Reading substitutions in an antibody against a helix-turn-helix protein

The target is a DNA-binding HTH domain-containing protein from the Bacteroidota/Chlorobiota group.

Target sequence: MKTKKVYLPRGVIQLVARKLGITRQNVYQRLKRNDEFTIDLLENVLRDYIKEQNERNQRAKLKLEFIKEQLKRFNGLS

Starting antibody Fv, numbered sequentially along each chain: VH: QVQLQQPGTDLVKPGASVKLSCKASGYSLTNQVLHWVKQRPGQGLEWIGNILLGSGRTNQNEKFKNKATLTVDKSSSTAYMHLSSLTSEDSAVYYCAIIYDGHYYWGQGTTLTVSS VL: DIVMTQSQKFMSTSVGDRVSVTCKASQNIGNDLAWYQQKPGQSPKALIYSTSKRYSGVPDRFTGSGSGTDFTLTISDVQSEDLTEYFCEQTYGTTYTFGGGTKLEIK

Predicted structure:
Amino acid sequence: MKTKKVYLPRGVIQLVARKLGITRQNVYQRLKRNDEFTIDLLENVLRDYIKEQNERNQRAKLKLEFIKEQLKRFNGLS
Amino acid sequence: QVQLQQPGTDLVKPGASVKLSCKASGYSLTNQVLHWVKQRPGQGLEWIGNILLGSGRTNQNEKFKNKATLTVDKSSSTAYMHLSSLTSEDSAVYYCAIIYDGHYYWGQGTTLTVSS
Amino acid sequence: DIVMTQSQKFMSTSVGDRVSVTCKASQNIGNDLAWYQQKPGQSPKALIYSTSKRYSGVPDRFTGSGSGTDFTLTISDVQSEDLTEYFCEQTYGTTYTFGGGTKLEIK
Repeated sequence: MKTKKVYLPRGVIQLVARKLGITRQNVYQRLKRNDEFTIDLLENVLRDYIKEQNERNQRAKLKLEFIKEQLKRFNGLS
Repeated sequence: QVQLQQPGTDLVKPGASVKLSCKASGYSLTNQVLHWVKQRPGQGLEWIGNILLGSGRTNQNEKFKNKATLTVDKSSSTAYMHLSSLTSEDSAVYYCAIIYDGHYYWGQGTTLTVSS
Repeated sequence: DIVMTQSQKFMSTSVGDRVSVTCKASQNIGNDLAWYQQKPGQSPKALIYSTSKRYSGVPDRFTGSGSGTDFTLTISDVQSEDLTEYFCEQTYGTTYTFGGGTKLEIK
């Protein structure tokens, strides 16, 4: 199903709100008004969010590889 | 934890300019919003404006648009407020503040005295 | 500009009392209201954001309420260190404004 909206992670909007000292609703109102300050802040926060998610995914992949190796040793499948 | 370092006092003559500093430390601050607040002796608080430390974009109180210029040096994590054409009305304590991780951090303030 | 009015500049109270500091906005600001405490010779301390949300480390005896144009900071079980000055601030607009302040004094 297609949608015309771009959805932002709720955690990103909440973090922007906390940095400005305002509500999430006010963040959305400022974005709707094309407030450049809020847009710049959102872009920076979103960039960091994406970087952190990529790092978490990499750590999860390494943890899975470690578990697989331990299972081979336990089962004698080296 | 954020620490905001401001000089304690500055004494200047009427008509001069001054550049007040606020050095942030403890974290990478590229995504932080830094606020400037004025308080004249015996008076309330007055919001001057804020600056996004990552980009240098600002919002300012209209009252201060021709008085204060907000800038940031990203490499030193230092925000600056340049005050021009100083008068006795500019004598005040100037605070900087950041909201980080559920805490609201304030500098100790710079006391600016404009005296002839 | 959105004008924030704290109609009482001074209020008298006693340790152990419950006191309410009021703040009125010149227009509807939703819940975009903060409260600050300032002791003499010190930097302001943020207490409340978004009308009713406490910052970390703020005691439970501080509660915020209201919406729209009328807001209240309530201090239950007043302590001696609470006898100082309180400011409201609207954060609804992209430019912020403070109220004039209310100083709590010993009765």

All the complexes described here are computer models, and every binding outcome is a prediction drawn from them, not a measurement.

The first step pairs heavy-chain N50L in CDR-H2 with heavy-chain I99S in CDR-H3. The modelled interaction is about unchanged, so the starting design remains the parent sequence, the one that new substitutions are made in and compared with. Leu50 rests against target Phe37 just as Asn50 does. Ile99 only grazes target residues Arg18 through Gly21, so serine has little to give up, although light-chain Gly93 and Thr94 lose contacts with target Arg30.

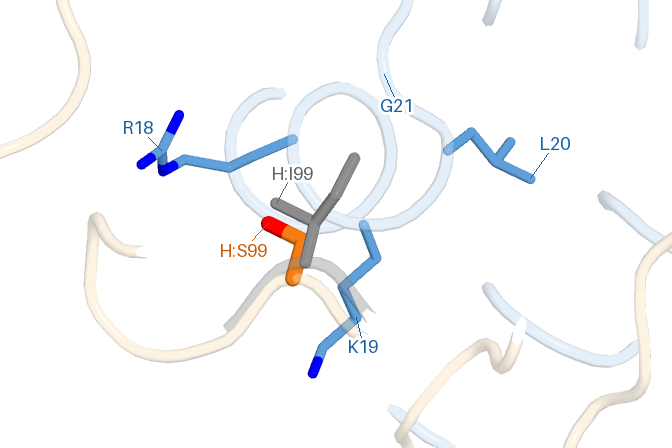
Heavy-chain I99S beside target Arg18, Lys19, Leu20 and Gly21, with the old side chain gray, the new one orange and the target's residues blue. Here and below, any dashes link polar atoms that lie close in one sampled model; the discussion ignores those that don't recur across predictions.

Next comes heavy-chain R57I in CDR-H2, which is expected to hurt. Arg57 lies against target Glu36, Phe37 and Asp40 and forms a salt bridge with Asp40. Isoleucine is uncharged and branched, plausibly a poor match for this acidic patch, but the variant cannot be placed reliably enough to confirm that. It is set aside.

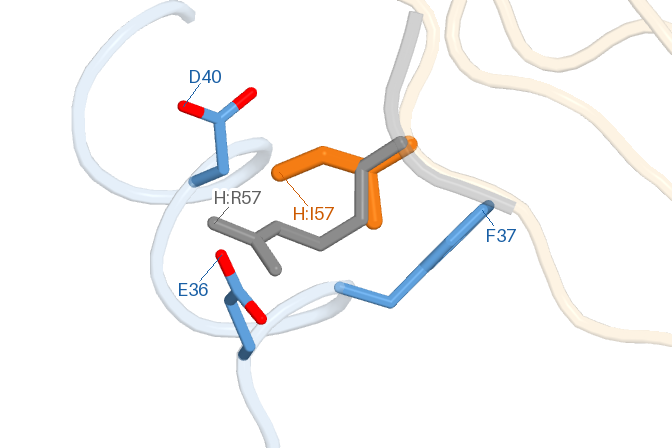
Heavy-chain R57I with target Glu36, Phe37 and Asp40.

Heavy-chain Q32W together with light-chain T91Y is expected to give a much weaker binder, and is dropped. In the parent sequence, Gln32 in CDR-H1 hydrogen-bonds to target Lys19, and the backbone of Thr91 in CDR-L3 bonds to target Asn26 and Arg30. Two large aromatic rings may crowd these polar contacts, but the model settles on no dependable arrangement, and neither substitution can be blamed alone.

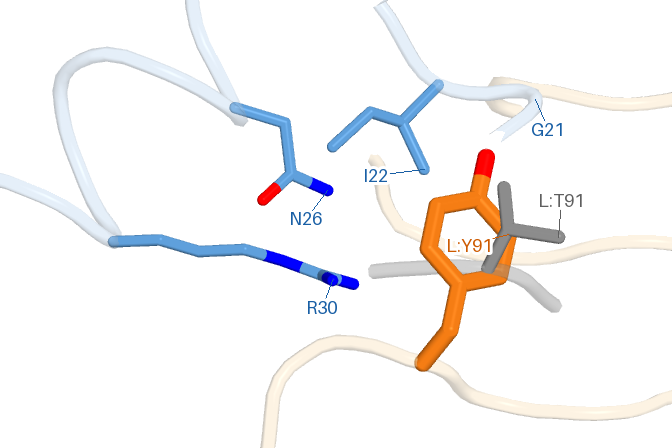
Light-chain T91Y with target Gly21, Ile22, Asn26 and Arg30.

With heavy-chain Q32R and light-chain Y96G, the modelled interaction gets weaker, and the parent sequence stays. Arginine would bring a positive charge next to target Lys19. Glycine removes the CDR-L3 tyrosine that hydrogen-bonds to the backbone of target Leu20. Either could be costly, though the variant's position on the target is too uncertain to tell.

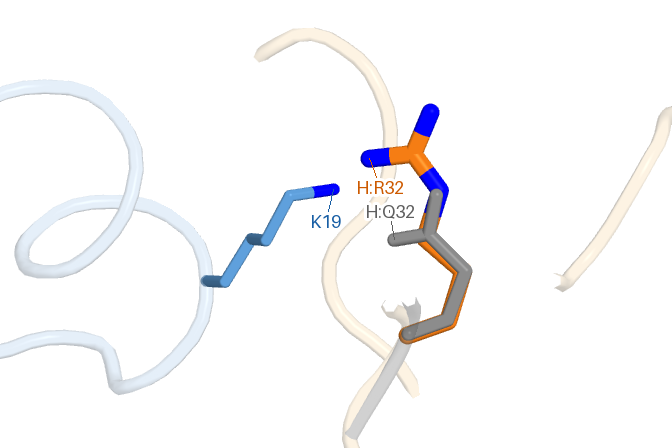
Heavy-chain Q32R with target Lys19.

The following step combines heavy-chain Q32L, V33Y, N50E and I99L, and is far inferior by the score. Leu32 cannot keep the side-chain hydrogen bond to target Lys19. Val33 in CDR-H1 normally nestles against target Lys19, Leu20, Phe37 and Leu41, where tyrosine may be too large, and Glu50 would put a charge beside target Phe37. With no trustworthy model of the complex, these remain guesses. None of the four is kept.

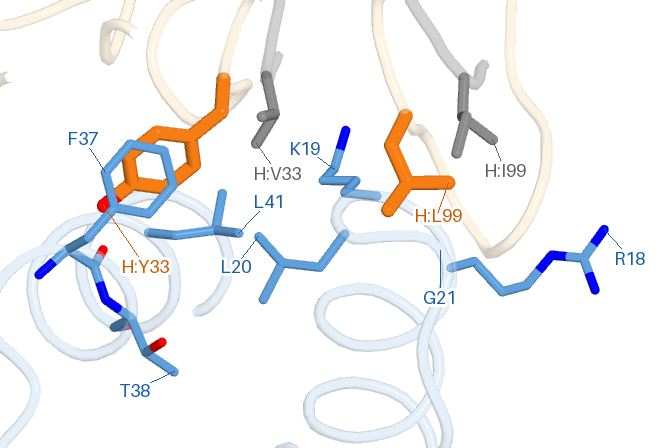
Heavy-chain V33Y and I99L laid onto the earlier design's pose, with target Arg18, Lys19, Leu20, Gly21, Phe37, Thr38 and Leu41.

Light-chain Y49N, a framework substitution, leaves predicted binding essentially level. Tyr49 has no consistent contact with the target in this parent sequence, and asparagine merely brushes target Gly21 and Ile22. Heavy-chain Gln32 also loses its hydrogen bond to target Lys19, with no evident overall cost. Tyrosine is retained.

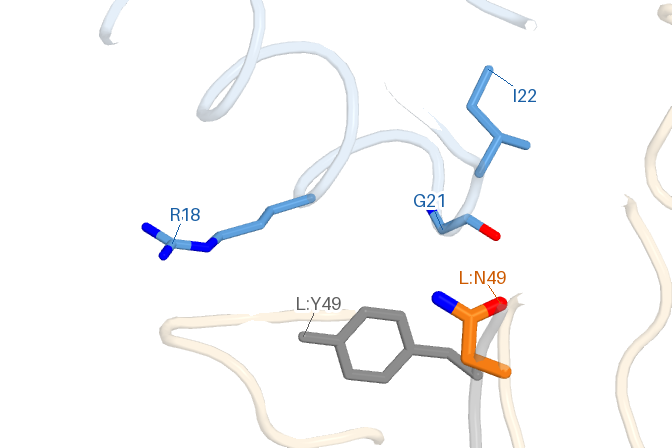
Light-chain Y49N with target Arg18, Gly21 and Ile22.

Light-chain Y49N then returns alongside heavy-chain G54L, S55T and R57G in CDR-H2. The set is expected neither to help nor to hurt, and is not adopted. Leu54 packs against target Asn44, which glycine hardly reaches, while the faint contact at position 55 shifts from target Asp40 to Asn44. Asn49 again skims target Gly21 and Ile22. Gly57 gives up the salt bridge to target Asp40, so that bridge is not indispensable. The new packing may compensate, or glycine may suit the loop better than isoleucine does.

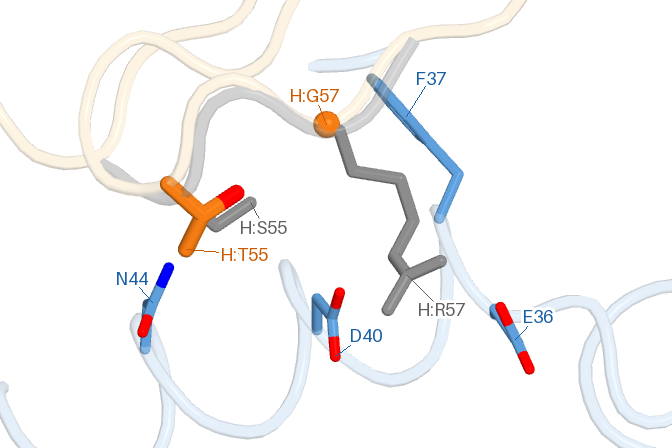
Heavy-chain R57G and S55T with target Glu36, Phe37, Asp40 and Asn44.

Light-chain Y49D on its own also scores about even with the parent sequence, which stays. Aspartate forms a salt bridge with target Arg18 where tyrosine has no lasting contact. Light-chain Asp32 gains packing against target Thr23, while light-chain Thr94 slips away from target Arg30. An ion pair at the edge of an interface often earns little, because both charges are already well satisfied by water, and that may be the case here.

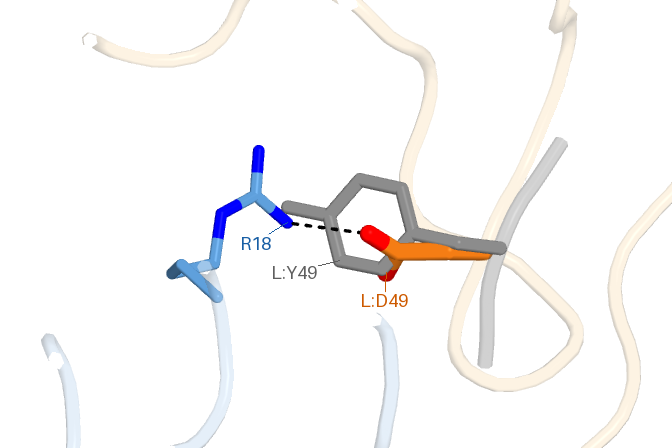
Light-chain Y49D with target Arg18.

Heavy-chain N31M and V33I, joined by light-chain G93F and T94E, produce no clear change in the modelled interaction and are not carried forward. In CDR-H1, Met31 replaces hydrogen bonds to target Lys19 and Asp48 with broader packing, and Ile33 loses touch with target Leu41. In CDR-L3, Phe93 keeps the backbone bond to target Arg30. Glu94 gains a salt bridge with target Arg33 but sits near the like charge of target Asp35. Heavy-chain Gln32 loses its bond to target Lys19, and gains and losses appear to cancel.

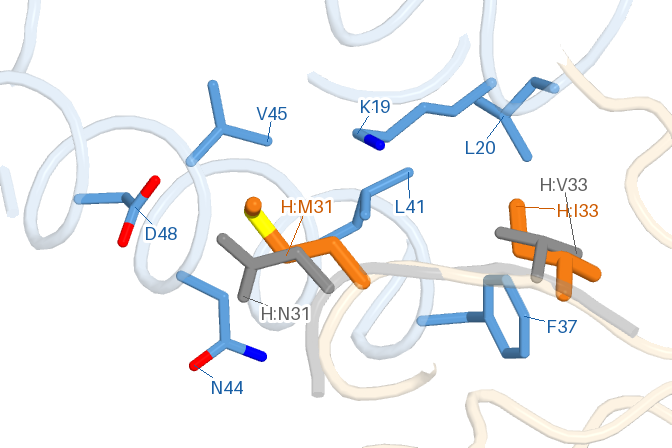
Heavy-chain N31M and V33I with target Lys19, Leu20, Phe37, Leu41, Asn44, Val45 and Asp48.

The next step makes heavy-chain N31S and Q32E in CDR-H1, and the modelled interaction gets stronger. Ser31 preserves asparagine's hydrogen bonds to target Lys19 and Asp48, adds one to the backbone of target Asn44, and packs against target Val45. Glutamate has nearly the shape of glutamine, but its charge turns the hydrogen bond with target Lys19 into a salt bridge. These gains seem to outweigh lost packing by heavy-chain Val33 and light-chain Thr94, though the credit cannot be divided. Both substitutions enter the parent sequence.

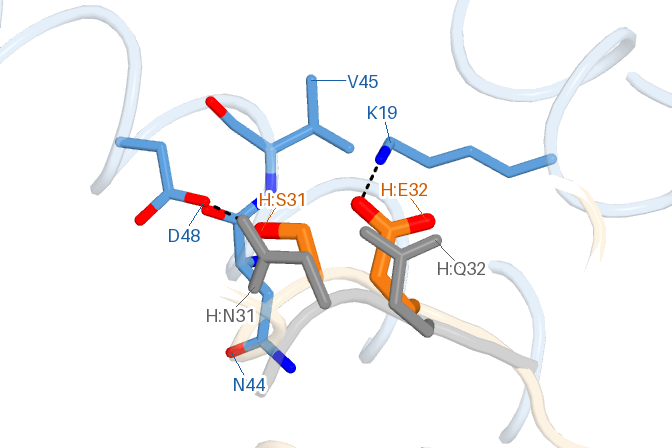
Heavy-chain N31S and Q32E with target Lys19, Asn44, Val45 and Asp48.

Light-chain G93S in CDR-L3 is expected to make a stronger binder, and it too is carried forward. In the current parent sequence, Gly93 scarcely reaches target Arg30, whereas Ser93 hydrogen-bonds to it through the backbone. Light-chain Tyr92 gains a similar bond and Thr94 recovers its packing there, although heavy-chain Ser31 loses its bond to target Asn44. Since the new bonds use backbone atoms, serine probably acts by steadying the loop, being less flexible than glycine.

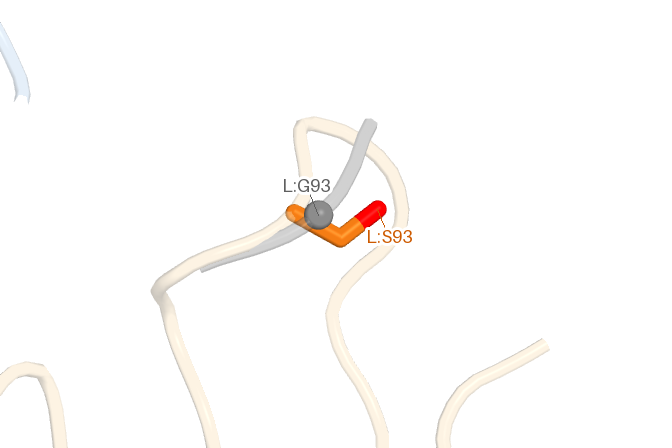
Light-chain G93S, with no target residue close enough to be drawn.

Light-chain D32N in CDR-L1 is inferior by the score, so aspartate stays. Asn32 keeps the hydrogen bonds that Asp32 makes to target Thr23 and Asn26, and loses only the packing against Thr23. So small a difference explains little. Removing a negative charge near a basic stretch of the target may contribute.

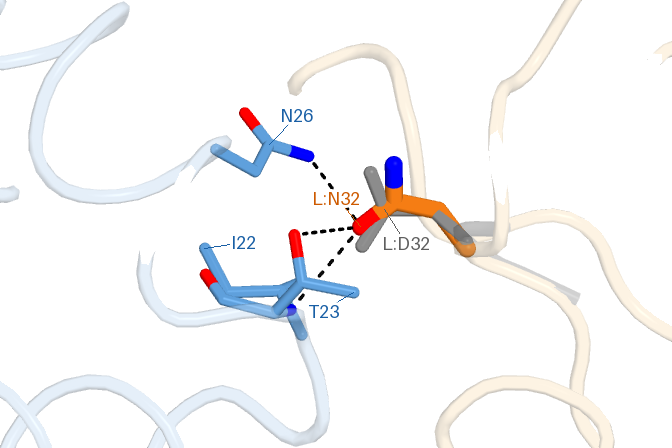
Light-chain D32N with target Ile22, Thr23 and Asn26.

With light-chain S93V, predicted binding weakens, and serine is retained. Val93 loses the backbone hydrogen bond to target Arg30, and neighbouring Thr94 loses its packing there, while heavy-chain Ser31 trades packing on target Val45 for a bond to target Asn44. Size alone is an unlikely cause, because Phe93 keeps the Arg30 bond in an earlier combination. Valine branches close to the backbone and may favor a different loop shape.

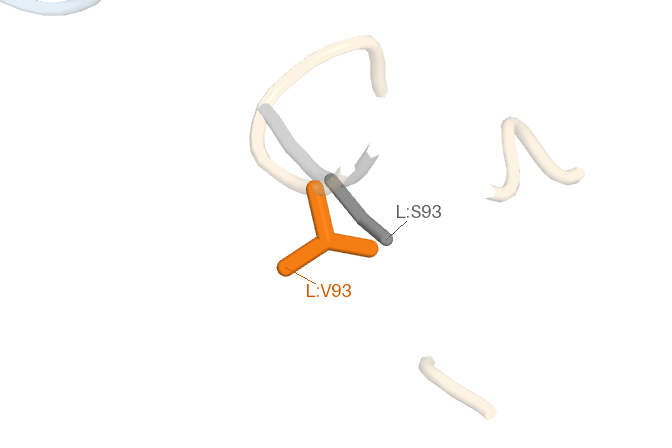
Light-chain S93V, with no target residue near enough to be drawn.

Light-chain D32Y is expected to hurt badly and is not kept. Tyrosine still touches target Thr23 and Asn26, but lacks aspartate's hydrogen bonds to Asn26 and to the Thr23 backbone. Light-chain Thr91 and Tyr92 also lose their backbone bonds to target Asn26, and heavy-chain Thr30 loses its bond to target Asp48. The ring seems to disturb a polar network built around a short side chain.

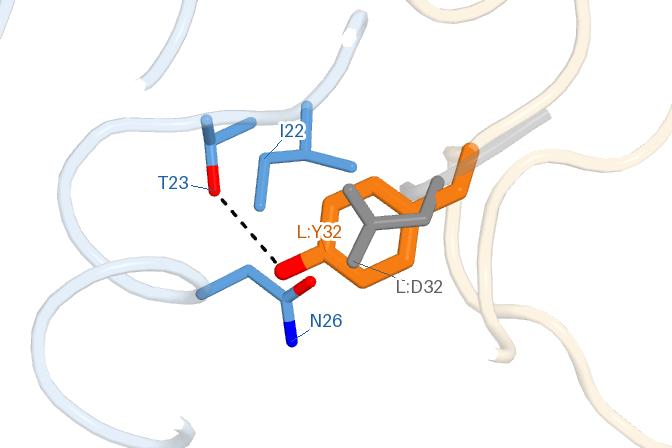
Light-chain D32Y with target Ile22, Thr23 and Asn26.

Another step combines heavy-chain S28N and Y104M with light-chain N31G and D32N. It is superior by the score and becomes the parent sequence. In CDR-H1, Asn28 hydrogen-bonds to target Asp48, which Ser28 does not steadily reach, while heavy-chain Thr30 gives up its own bond to Asp48. Position 104 in CDR-H3 makes no regular target contact either way, and light-chain position 31 still only grazes target Thr23. Asn32 now keeps all of aspartate's contacts, including packing on Thr23, though light-chain Thr91 loses its bond to target Asn26. D32N is unfavorable alone, so its companions presumably offset it or change its setting, perhaps through a more flexible CDR-L1. The contacts do not settle which matters most.

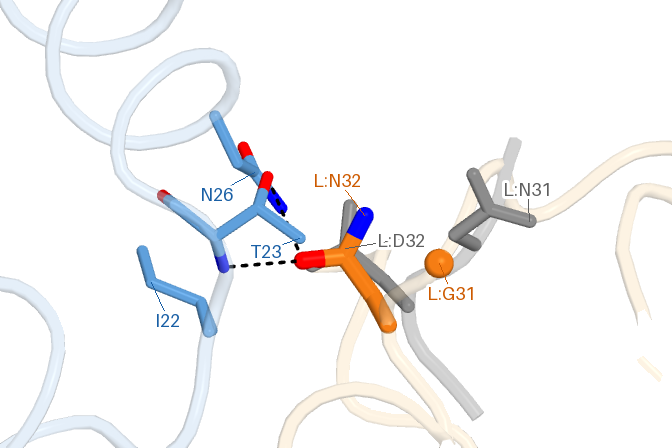
Light-chain D32N and N31G with target Ile22, Thr23 and Asn26.

This is the best design overall, carrying heavy-chain S28N, N31S, Q32E and Y104M and light-chain N31G, D32N and G93S. It is predicted to bind much more strongly than the starting design, with moderate confidence in the modelled interface.

Final sequence: VH: QVQLQQPGTDLVKPGASVKLSCKASGYNLTSEVLHWVKQRPGQGLEWIGNILLGSGRTNQNEKFKNKATLTVDKSSSTAYMHLSSLTSEDSAVYYCAIIYDGHMYWGQGTTLTVSS VL: DIVMTQSQKFMSTSVGDRVSVTCKASQNIGGNLAWYQQKPGQSPKALIYSTSKRYSGVPDRFTGSGSGTDFTLTISDVQSEDLTEYFCEQTYSTTYTFGGGTKLEIK

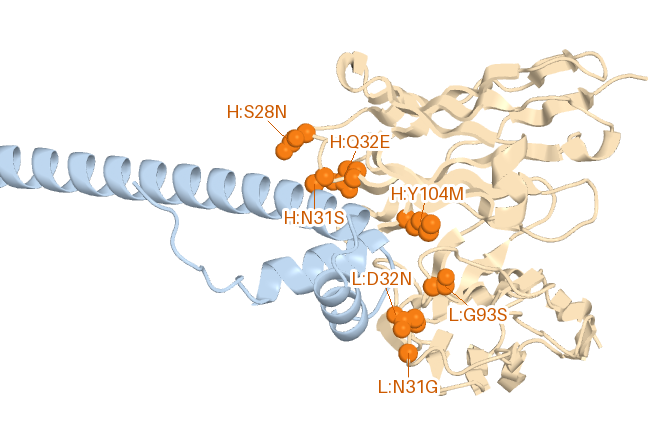
The whole final complex, with the target pale blue, the binder pale orange and the side chains that differ from the start shown as orange spheres.

The predictions favor a binder that covers the target's nonpolar patch at Leu20, Phe37 and Leu41 with moderately sized aliphatic side chains, here heavy-chain Val33 and Leu52, and matches the polar groups around it. On the heavy chain, that means an acidic residue at 32 for target Lys19 and small polar residues at 28 and 31 for target Asp48, though these gains come only in combinations. Arginine at heavy-chain 57 suits target Asp40 better than isoleucine does, without being essential.

On the light chain, the models favor a short hydrogen-bonding side chain at 32 for target Thr23 and Asn26, either aspartate or, with its accompanying substitutions, asparagine. They also favor serine at 93, with the CDR-L3 backbone bonding to target Arg30, and the best design keeps Tyr96 against the backbone of target Leu20.

They argue against tyrosine at light-chain 32 and valine at light-chain 93. Combinations that put tryptophan, arginine or leucine at heavy-chain 32 also fare poorly, as do those with tyrosine at heavy-chain 33 or light-chain 91, although individual blame is uncertain. An extra salt bridge at the rim, as from light-chain 49, brings no predicted gain by itself.